# Fitting a helical minibinder to PTS sugar transporter subunit IIB

A binder at this site has to satisfy two kinds of chemistry at once. Exposed leucines offer greasy surface to bury, while the loops beside them present backbone groups, a glutamine and arginines, which give up their water only at a cost. The target is PTS sugar transporter subunit IIB, from the Terrabacteria group, and the binder is a helical protein of 77 residues.

Target sequence: MITGAKEDARVRSQSKAPGRQAFSKEGGGIIKRIIVACGTAIATSTHVASKIKKALEDRNLKVPILQCRVSEIEGLARDSDMVVATTQVPSTVRAKVVSGLPILLGRGDKEVIEEIIRFVLEK

Starting binder: GPNENIKAQARRKVKVFVDVFTNGSEEQQRIAQEPLLDYVHETRKQSPKLHRKVRKRMLEMAKKPSTKKIFIRAFNA

Predicted starting complex, target first:
């Protein structure tokens, strides 16, 4: 009976190397993600995602950040996610939506960044 | 909560576009050109009703003639 030891090591090696993992702390296993969606300009979604990632890192927060096209949001987004979009998101998407335009343009971006931080820290 | 209704989403984006093309720097306006065209195209693709409503609101809020011309061009593209 020698089966338990390997699982312990595997689980630990999967936990990475976080100096300080400030996951958004959810009781019960809800994992929040941020989905950055742009229209045809892929470079704009990468730029917006990078600014969000830096803002989260500056506050020692880690949340998965995914990028997609607007047509992919319905298949990707969960109700617990936030969509940050520079274009119109279809009404069928139930995740919370905020505009990525202020972040892209550096105009009113503080307020959107704070809204994203609040989402990450909520509950 | 679920996603905000599409009116609230549109109001926020329209407000940003009106502000940047009215008060933004030349660089901010340059960066916003393709996003504006993307936005107009996407509203047209998703809903003719949304597209018409967004057009009306953008033109109503565009106080400067130069901003209004930019929007007219984008909607006619």
């Amino acid at each position: 009976m020698i089966t338990g030891a390997k699982e312990d090591a595997r689980v630990r090696s999967q936990s990475k190397a976080p100096g300080r993992q400030a996951f958004s702390k959810e009781g019960g296993g809800i994992i929040k993600r941020i989905i950055v969606a742009c229209g045809t300009a892929i470079a704009t979604s990468t730029h917006v995602a990078s600014k969000i990632k830096k803002a989260l890192e500056d506050r020692n927060l880690k949340v998965p950040i995914l990028q997609c096209r607007v047509s992919e949001i319905e298949g990707l987004a969960r109700d617990s996610d936030m969509v940050v979009a520079t274009t119109q998101v279809p009404s069928t998407v139930r995740a919370k939506v905020v505009s990525g335009l202020p972040i892209l343009l550096g105009r009113g971006d503080k307020e959107v960044i704070e809204e994203i931080i609040r989402f990450v820290l909520e509950k | 909560g679920p996603n905000e209704n599409i009116k609230a989403q549109a109001r926020r984006k329209v407000k940003v576009f009106v502000d940047v093309f009215t008060n933004g720097s030349e660089e901010q306006q340059r960066i916003a050109q393709e996003p504006l065209l993307d936005y107009v195209h996407e509203t047209r693709k998703q809903s003719p009703k949304l597209h018409r409503k967004v057009r009306k609101r953008m033109l109503e809020m565009a106080k400067k003639p130069s901003t209004k011309k930019i929007f007219i061009r984008a909607f006619n593209a």

Computation, not measurement, supplies every structure here and every verdict on whether binding rises, falls or holds. Each design applies one or two swaps to the baseline, the best binder so far.

## Design 1: E34N + Q46M

With E34N + Q46M, the design is a far poorer predicted binder. On binder helix 2, Glu34 only grazes the target's Thr40 and Ala41, whereas Gln46 hydrogen-bonds to the backbone of target Gln88 and rests against that residue and Pro90. Methionine keeps the length but lacks the amide, a plausible cause, although the variant has no reliable pose to inspect.

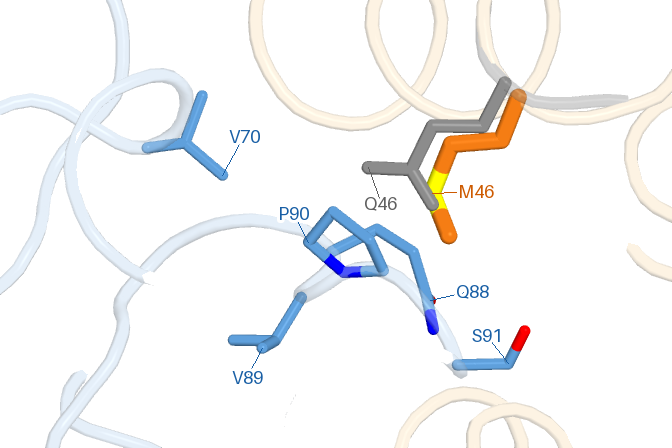
Q46M, overlaid on the baseline pose near target Gln88 and Pro90, with the old side chain gray, the new one orange and target residues blue. These views use one predicted model apiece and draw its polar contacts as dashes; only those that persist from model to model count as bonds in the text.

## Design 2: G24A + I31V

G24A + I31V is predicted to impair binding. The binder's Gly24 lies in a loop at the fringe of target Arg107, and its Ile31, on helix 2, covers target Leu104 and Leu105. Alanine may restrict the loop, or the smaller valine may cover less of the leucines. The modelled complex is too uncertain to tell.

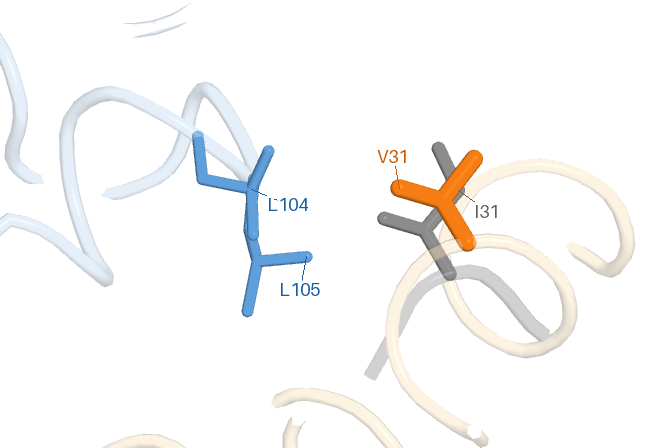
I31V beside target Leu104 and Leu105.

## Design 3: Q9N + D38E

Q9N + D38E yields a poorer predicted binder. From helix 1, binder Gln9 hydrogen-bonds to the target's Gln88 and Val89 backbone and touches Val97. On helix 2, Asp38 meets target Gly39 and bonds to the Thr40 backbone. Both swaps preserve a functional group but change its reach, which could misalign these bonds; no dependable pose confirms this.

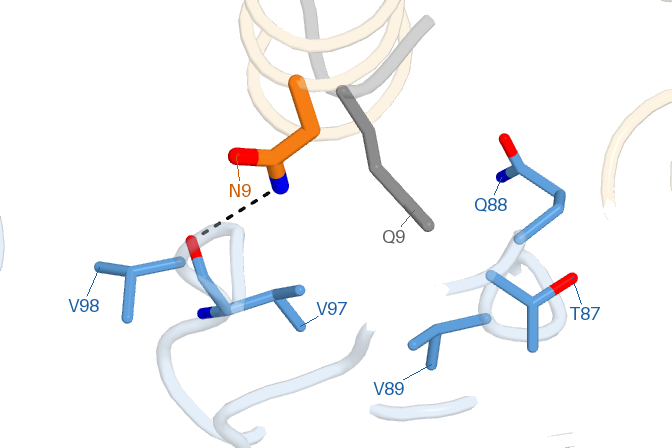
Q9N near target Gln88, Val89 and Val97.

## Design 4: A32I + Q46L

The pair A32I + Q46L is predicted to impair binding severely. Binder Ala32, on helix 2, sits against target Leu105, and isoleucine adds bulk there. Leucine at 46, like methionine, cannot bond to the target's Gln88 backbone. With the placement unresolved, suspicion falls on position 46 mainly because it recurs.

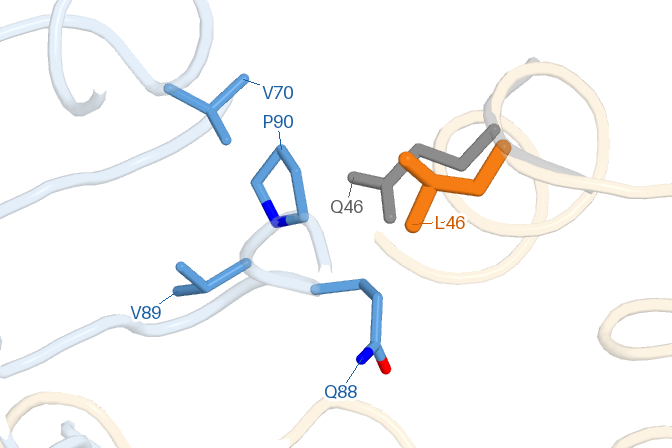
Q46L, superimposed on the baseline pose by target Gln88, Val89 and Pro90.

## Design 5: I6L + Q9R

I6L + Q9R makes a much poorer predicted binder. On binder helix 1, Ile6 leans on target Ser91, and leucine moves its branch point. Arginine replaces the neutral amide of Gln9 with a longer, charged group that may not fit against the target's Gln88 and Val89. The new contacts cannot be assigned reliably.

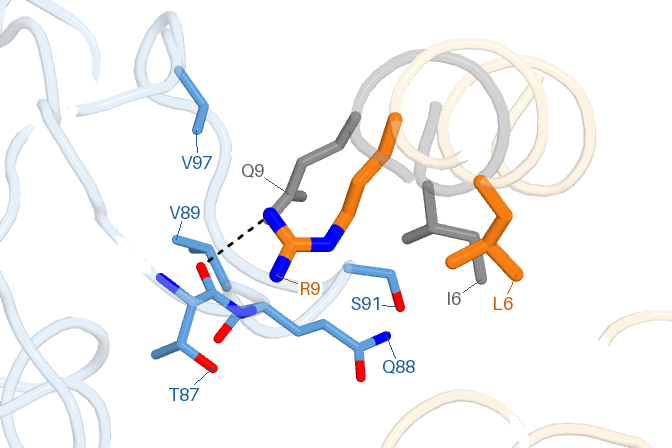
Q9R and I6L near target Gln88, Val89, Ser91 and Val97.

## Design 6: L50V

On its own, L50V is predicted to impair binding greatly. Binder Leu50 reaches from helix 3 to target Gln88. Valine is shorter and less suited to helices, so it could disturb either that contact or the binder's fold. The variant finds no trustworthy pose, and so modest a contact hardly explains the size of the loss.

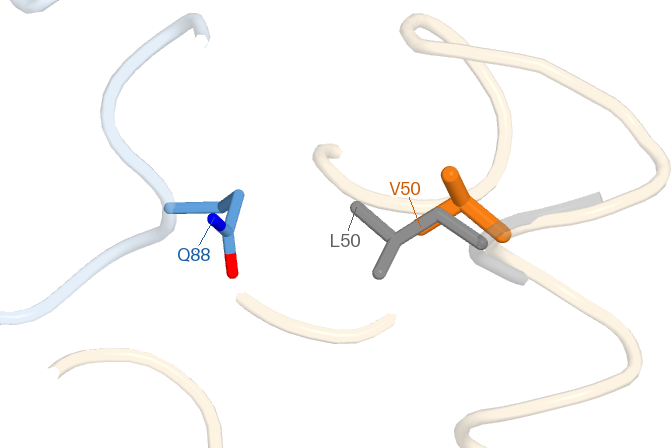
L50V, placed on the baseline pose next to target Gln88.

## Design 7: N3F + D19Y

Combining N3F + D19Y gives a far poorer predicted binder. Near opposite ends of binder helix 1, Asn3 bonds to the backbone of target Val93, and Asp19 forms a salt bridge with target Arg107. Phenylalanine cannot make that hydrogen bond, and tyrosine lacks the charge. Either loss might explain why the binder no longer docks convincingly.

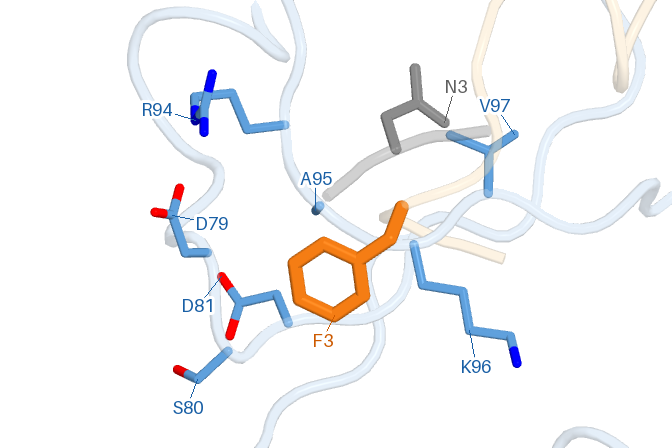
N3F, laid onto the baseline pose near target Arg94, Ala95, Lys96 and Val97.

## Design 8: E4L + Q28L

E4L + Q28L is predicted to impair binding sharply. Binder Glu4, on helix 1, has no lasting target contact, but Gln28, on helix 2, hydrogen-bonds to the target's Arg107 and Leu105 backbone. Leucine can make neither bond, so Q28L is the likelier cause, though the swaps are not separated and the pose is uncertain.

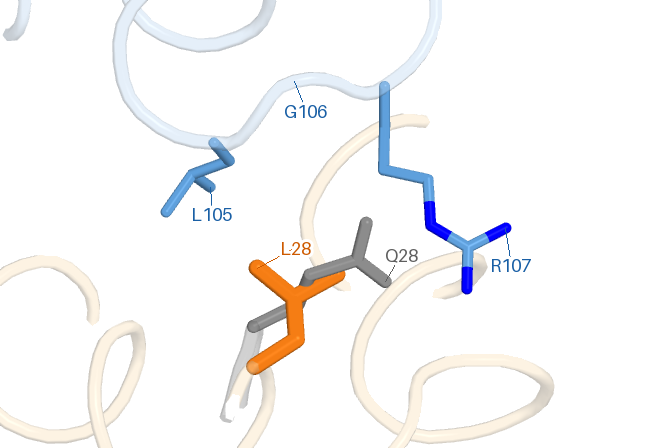
Q28L beside target Leu105, Gly106 and Arg107.

## Design 9: N5R

N5R produces a better predicted binder and becomes the baseline. Asn5, on binder helix 1, has no persistent partner, whereas arginine reaches the backbone of target Val93 and lies against Arg94. A long hydrogen-bond donor suits exposed backbone carbonyls, which probably explains the gain. Elsewhere, the backbone of binder Asp38 picks up a bond to target Thr87.

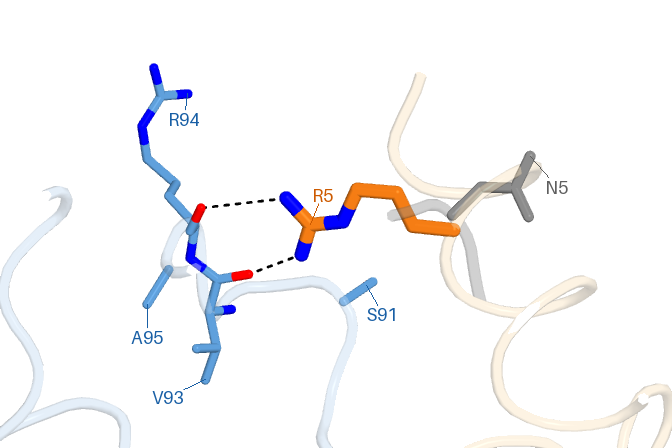
N5R near target Ser91, Val93 and Arg94.

## Design 10: V20L + Q46N

Against this baseline, V20L + Q46N is a far poorer predicted binder, with no credible pose. Binder Val20, on helix 1, fits against target Leu105 and Arg107, where leucine may crowd. Asparagine at 46 keeps the amide but may fall short of the target's Gln88 backbone. Taken with methionine and leucine, this suggests that both reach and polarity matter, although each swap has a companion.

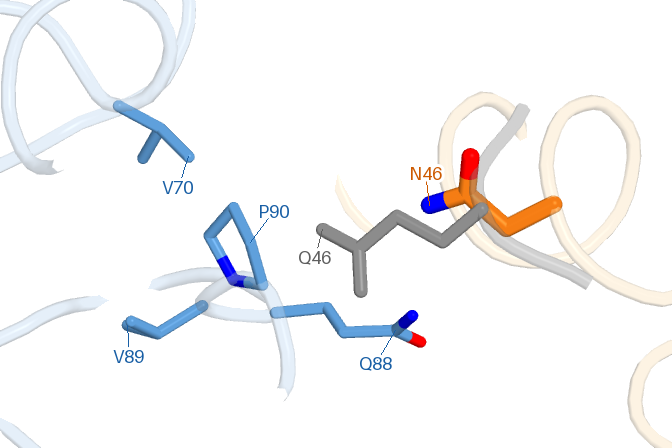
Q46N near target Gln88, Val89 and Pro90.

## Design 11: Y39W + T43V

Y39W + T43V is predicted to improve binding, and both swaps carry forward. On binder helix 2, Trp39 preserves tyrosine's contacts with target Thr87 and Gln88, including the hydrogen bond to Gln88. Val43 touches that glutamine as threonine does, while binder Leu50 loses touch with it. The partners do not explain the gain, but a broader ring and a less polar neighbour may enclose Gln88 better.

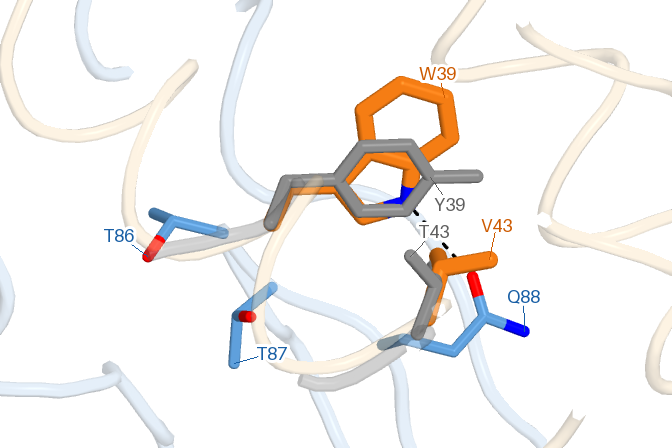
Y39W and T43V by target Thr86, Thr87 and Gln88.

## Design 12: D19E

The single swap D19E is predicted to impair binding heavily. Binder Glu19 keeps the salt bridge to target Arg107 and also lies along it, but neighbouring Val20 loses contact with the target's Leu105 and Arg107. The extra methylene seems to preserve the charge pair at the expense of nearby packing.

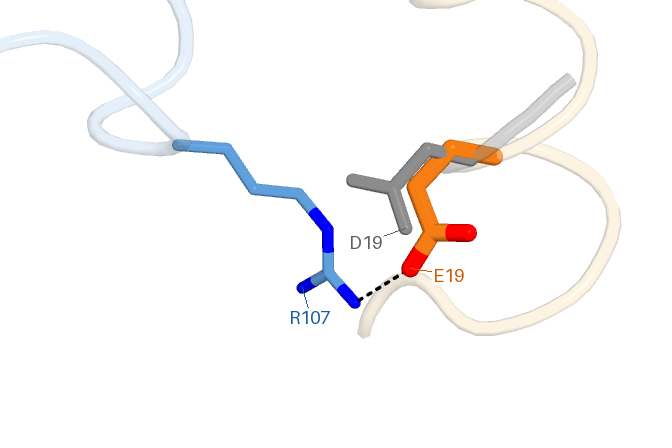
D19E with target Arg107.

## Design 13: K13N + E34A

K13N + E34A makes a far better predicted binder, which takes over as the baseline. On binder helix 1, Lys13 touches target Thr86, Thr87 and Leu101 and bonds to the Thr87 backbone. Asn13 keeps Leu101 and bonds to target Ser99 instead. Ala34 gives up the bond that Glu34 by now makes to target Thr40, and binder Arg5 gains one to the target's Ser91 backbone. Removing charges that are costly to bury may help, but neither swap can be credited alone.

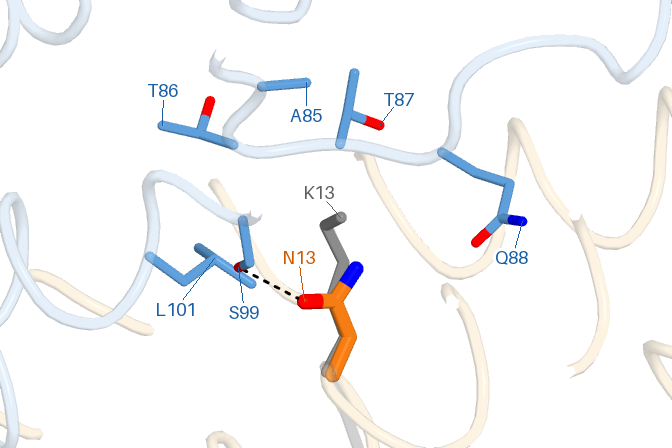
K13N among target Thr86, Thr87, Ser99 and Leu101.

## Design 14: V16L + G24E

With V16L + G24E, the result is a poorer predicted binder. Leu16, on binder helix 1, keeps valine's contacts with target Leu101 and Pro102 and extends to Leu105 and Arg107. Binder Glu24 adds a salt bridge to that arginine. Farther along, however, binder Gln9 loses its packing against target Val89 and Val97, and Arg5 trades the target's Ser91 backbone for those of Val89 and Pro90. Added bulk may shift the helix, or the loop may need its glycine.

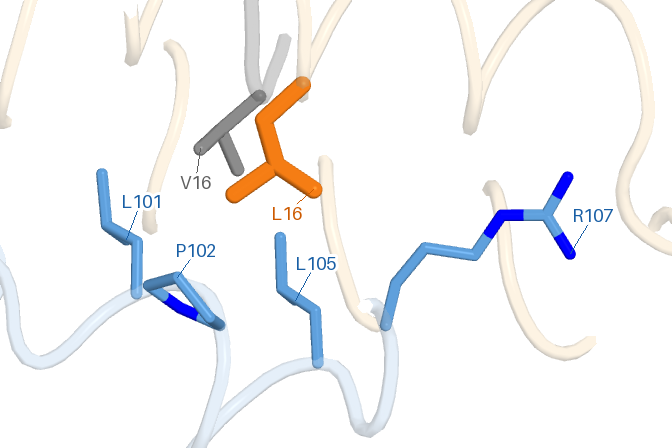
V16L near target Leu101, Pro102, Leu105 and Arg107.

## Design 15: I6K + F17Y

I6K + F17Y leaves predicted binding about the same, so the baseline stays. Binder Lys6, like isoleucine, touches target Ser91 and bonds to Gln88 through its own backbone, which needs no particular side chain. Tyr17, on helix 1, meets target Leu101 as phenylalanine does. Some hydrogen bonds from binder Arg5, Gln28 and Asp38 lapse without evident net cost.

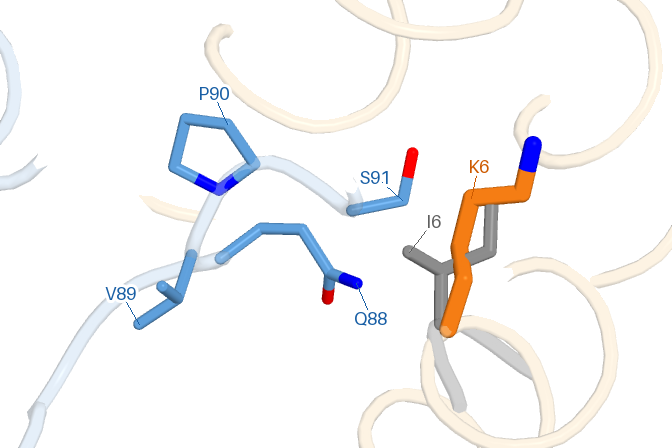
I6K beside target Gln88 and Ser91.

## Design 16: N23L + E42K

Predicted binding is essentially unchanged by N23L + E42K, and neither swap is kept. Binder position 23, on helix 1, only skims target Arg107 with either side chain. On helix 2, Lys42 retains glutamate's contact with target Val70 and adds Thr87. Gains and losses elsewhere may cancel, including new bonds to target Gln88 and a lost one from binder Gln28 to target Arg107.

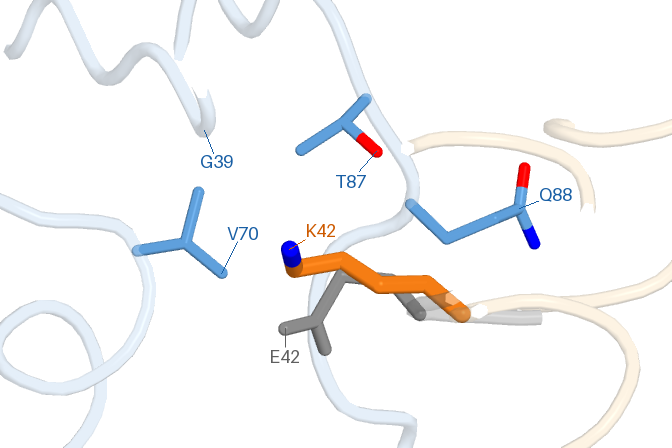
E42K near target Val70 and Thr87.

## Design 17: I6V + A32I

I6V + A32I is neither a better nor a poorer predicted binder, and the baseline holds. Binder Val6 keeps isoleucine's contacts. Ile32 reaches target Leu101 as well as Leu105, but binder Ile31 loses Leu105 and Gln28 loses its bond to that backbone, so contact appears merely redistributed. This tolerance points to Q46L as the problem in Design 4, albeit on a different baseline.

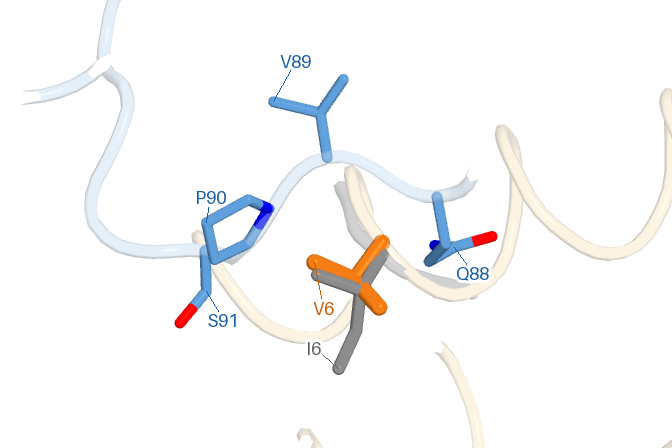
I6V next to target Gln88 and Ser91.

## What this target wants from a binder

The best overall is Design 13, which carries N5R + K13N + E34A + Y39W + T43V. It is a far better predicted binder than the start, and its interface is modelled with confidence.

Final binder: GPNERIKAQARRNVKVFVDVFTNGSEEQQRIAQAPLLDWVHEVRKQSPKLHRKVRKRMLEMAKKPSTKKIFIRAFNA

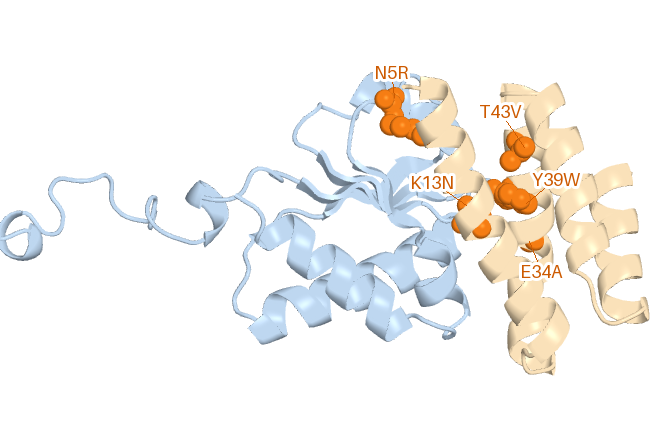
The whole final complex, with the target pale blue, the binder pale orange and side chains that differ from the start as orange spheres.

The predictions favor polar side chains of the right reach along the target's loops. Binder Arg5 bonds to the Ser91 and Val93 backbone, Gln9 to that of Val89, and Gln46 to that of Gln88. Binder Trp39 and Val43 also flank target Gln88. Along the target's strand, binder Asn13, favored together with Ala34, bonds to Ser99, while Arg12 touches that serine and pairs with target Glu115.

Over the target's Leu101, Pro102, Leu104 and Leu105, the predictions favor the nonpolar surface of binder Val16, Phe17, Val20, Ile31, Ala32 and Pro35. Target Arg107 is best met by the short acid Asp19 and the amide of Gln28, and target Thr40 by binder Asp38.

Binder positions 6, 17, 23, 32 and 42 appear to allow some variation. The clearest swaps to avoid are D19E and L50V, each predicted to be very costly alone. Paired swaps also caution against replacing Gln9, Gly24, Gln28 or Gln46, or enlarging Val16 or Val20. In these models, an added contact is worth little if it displaces others.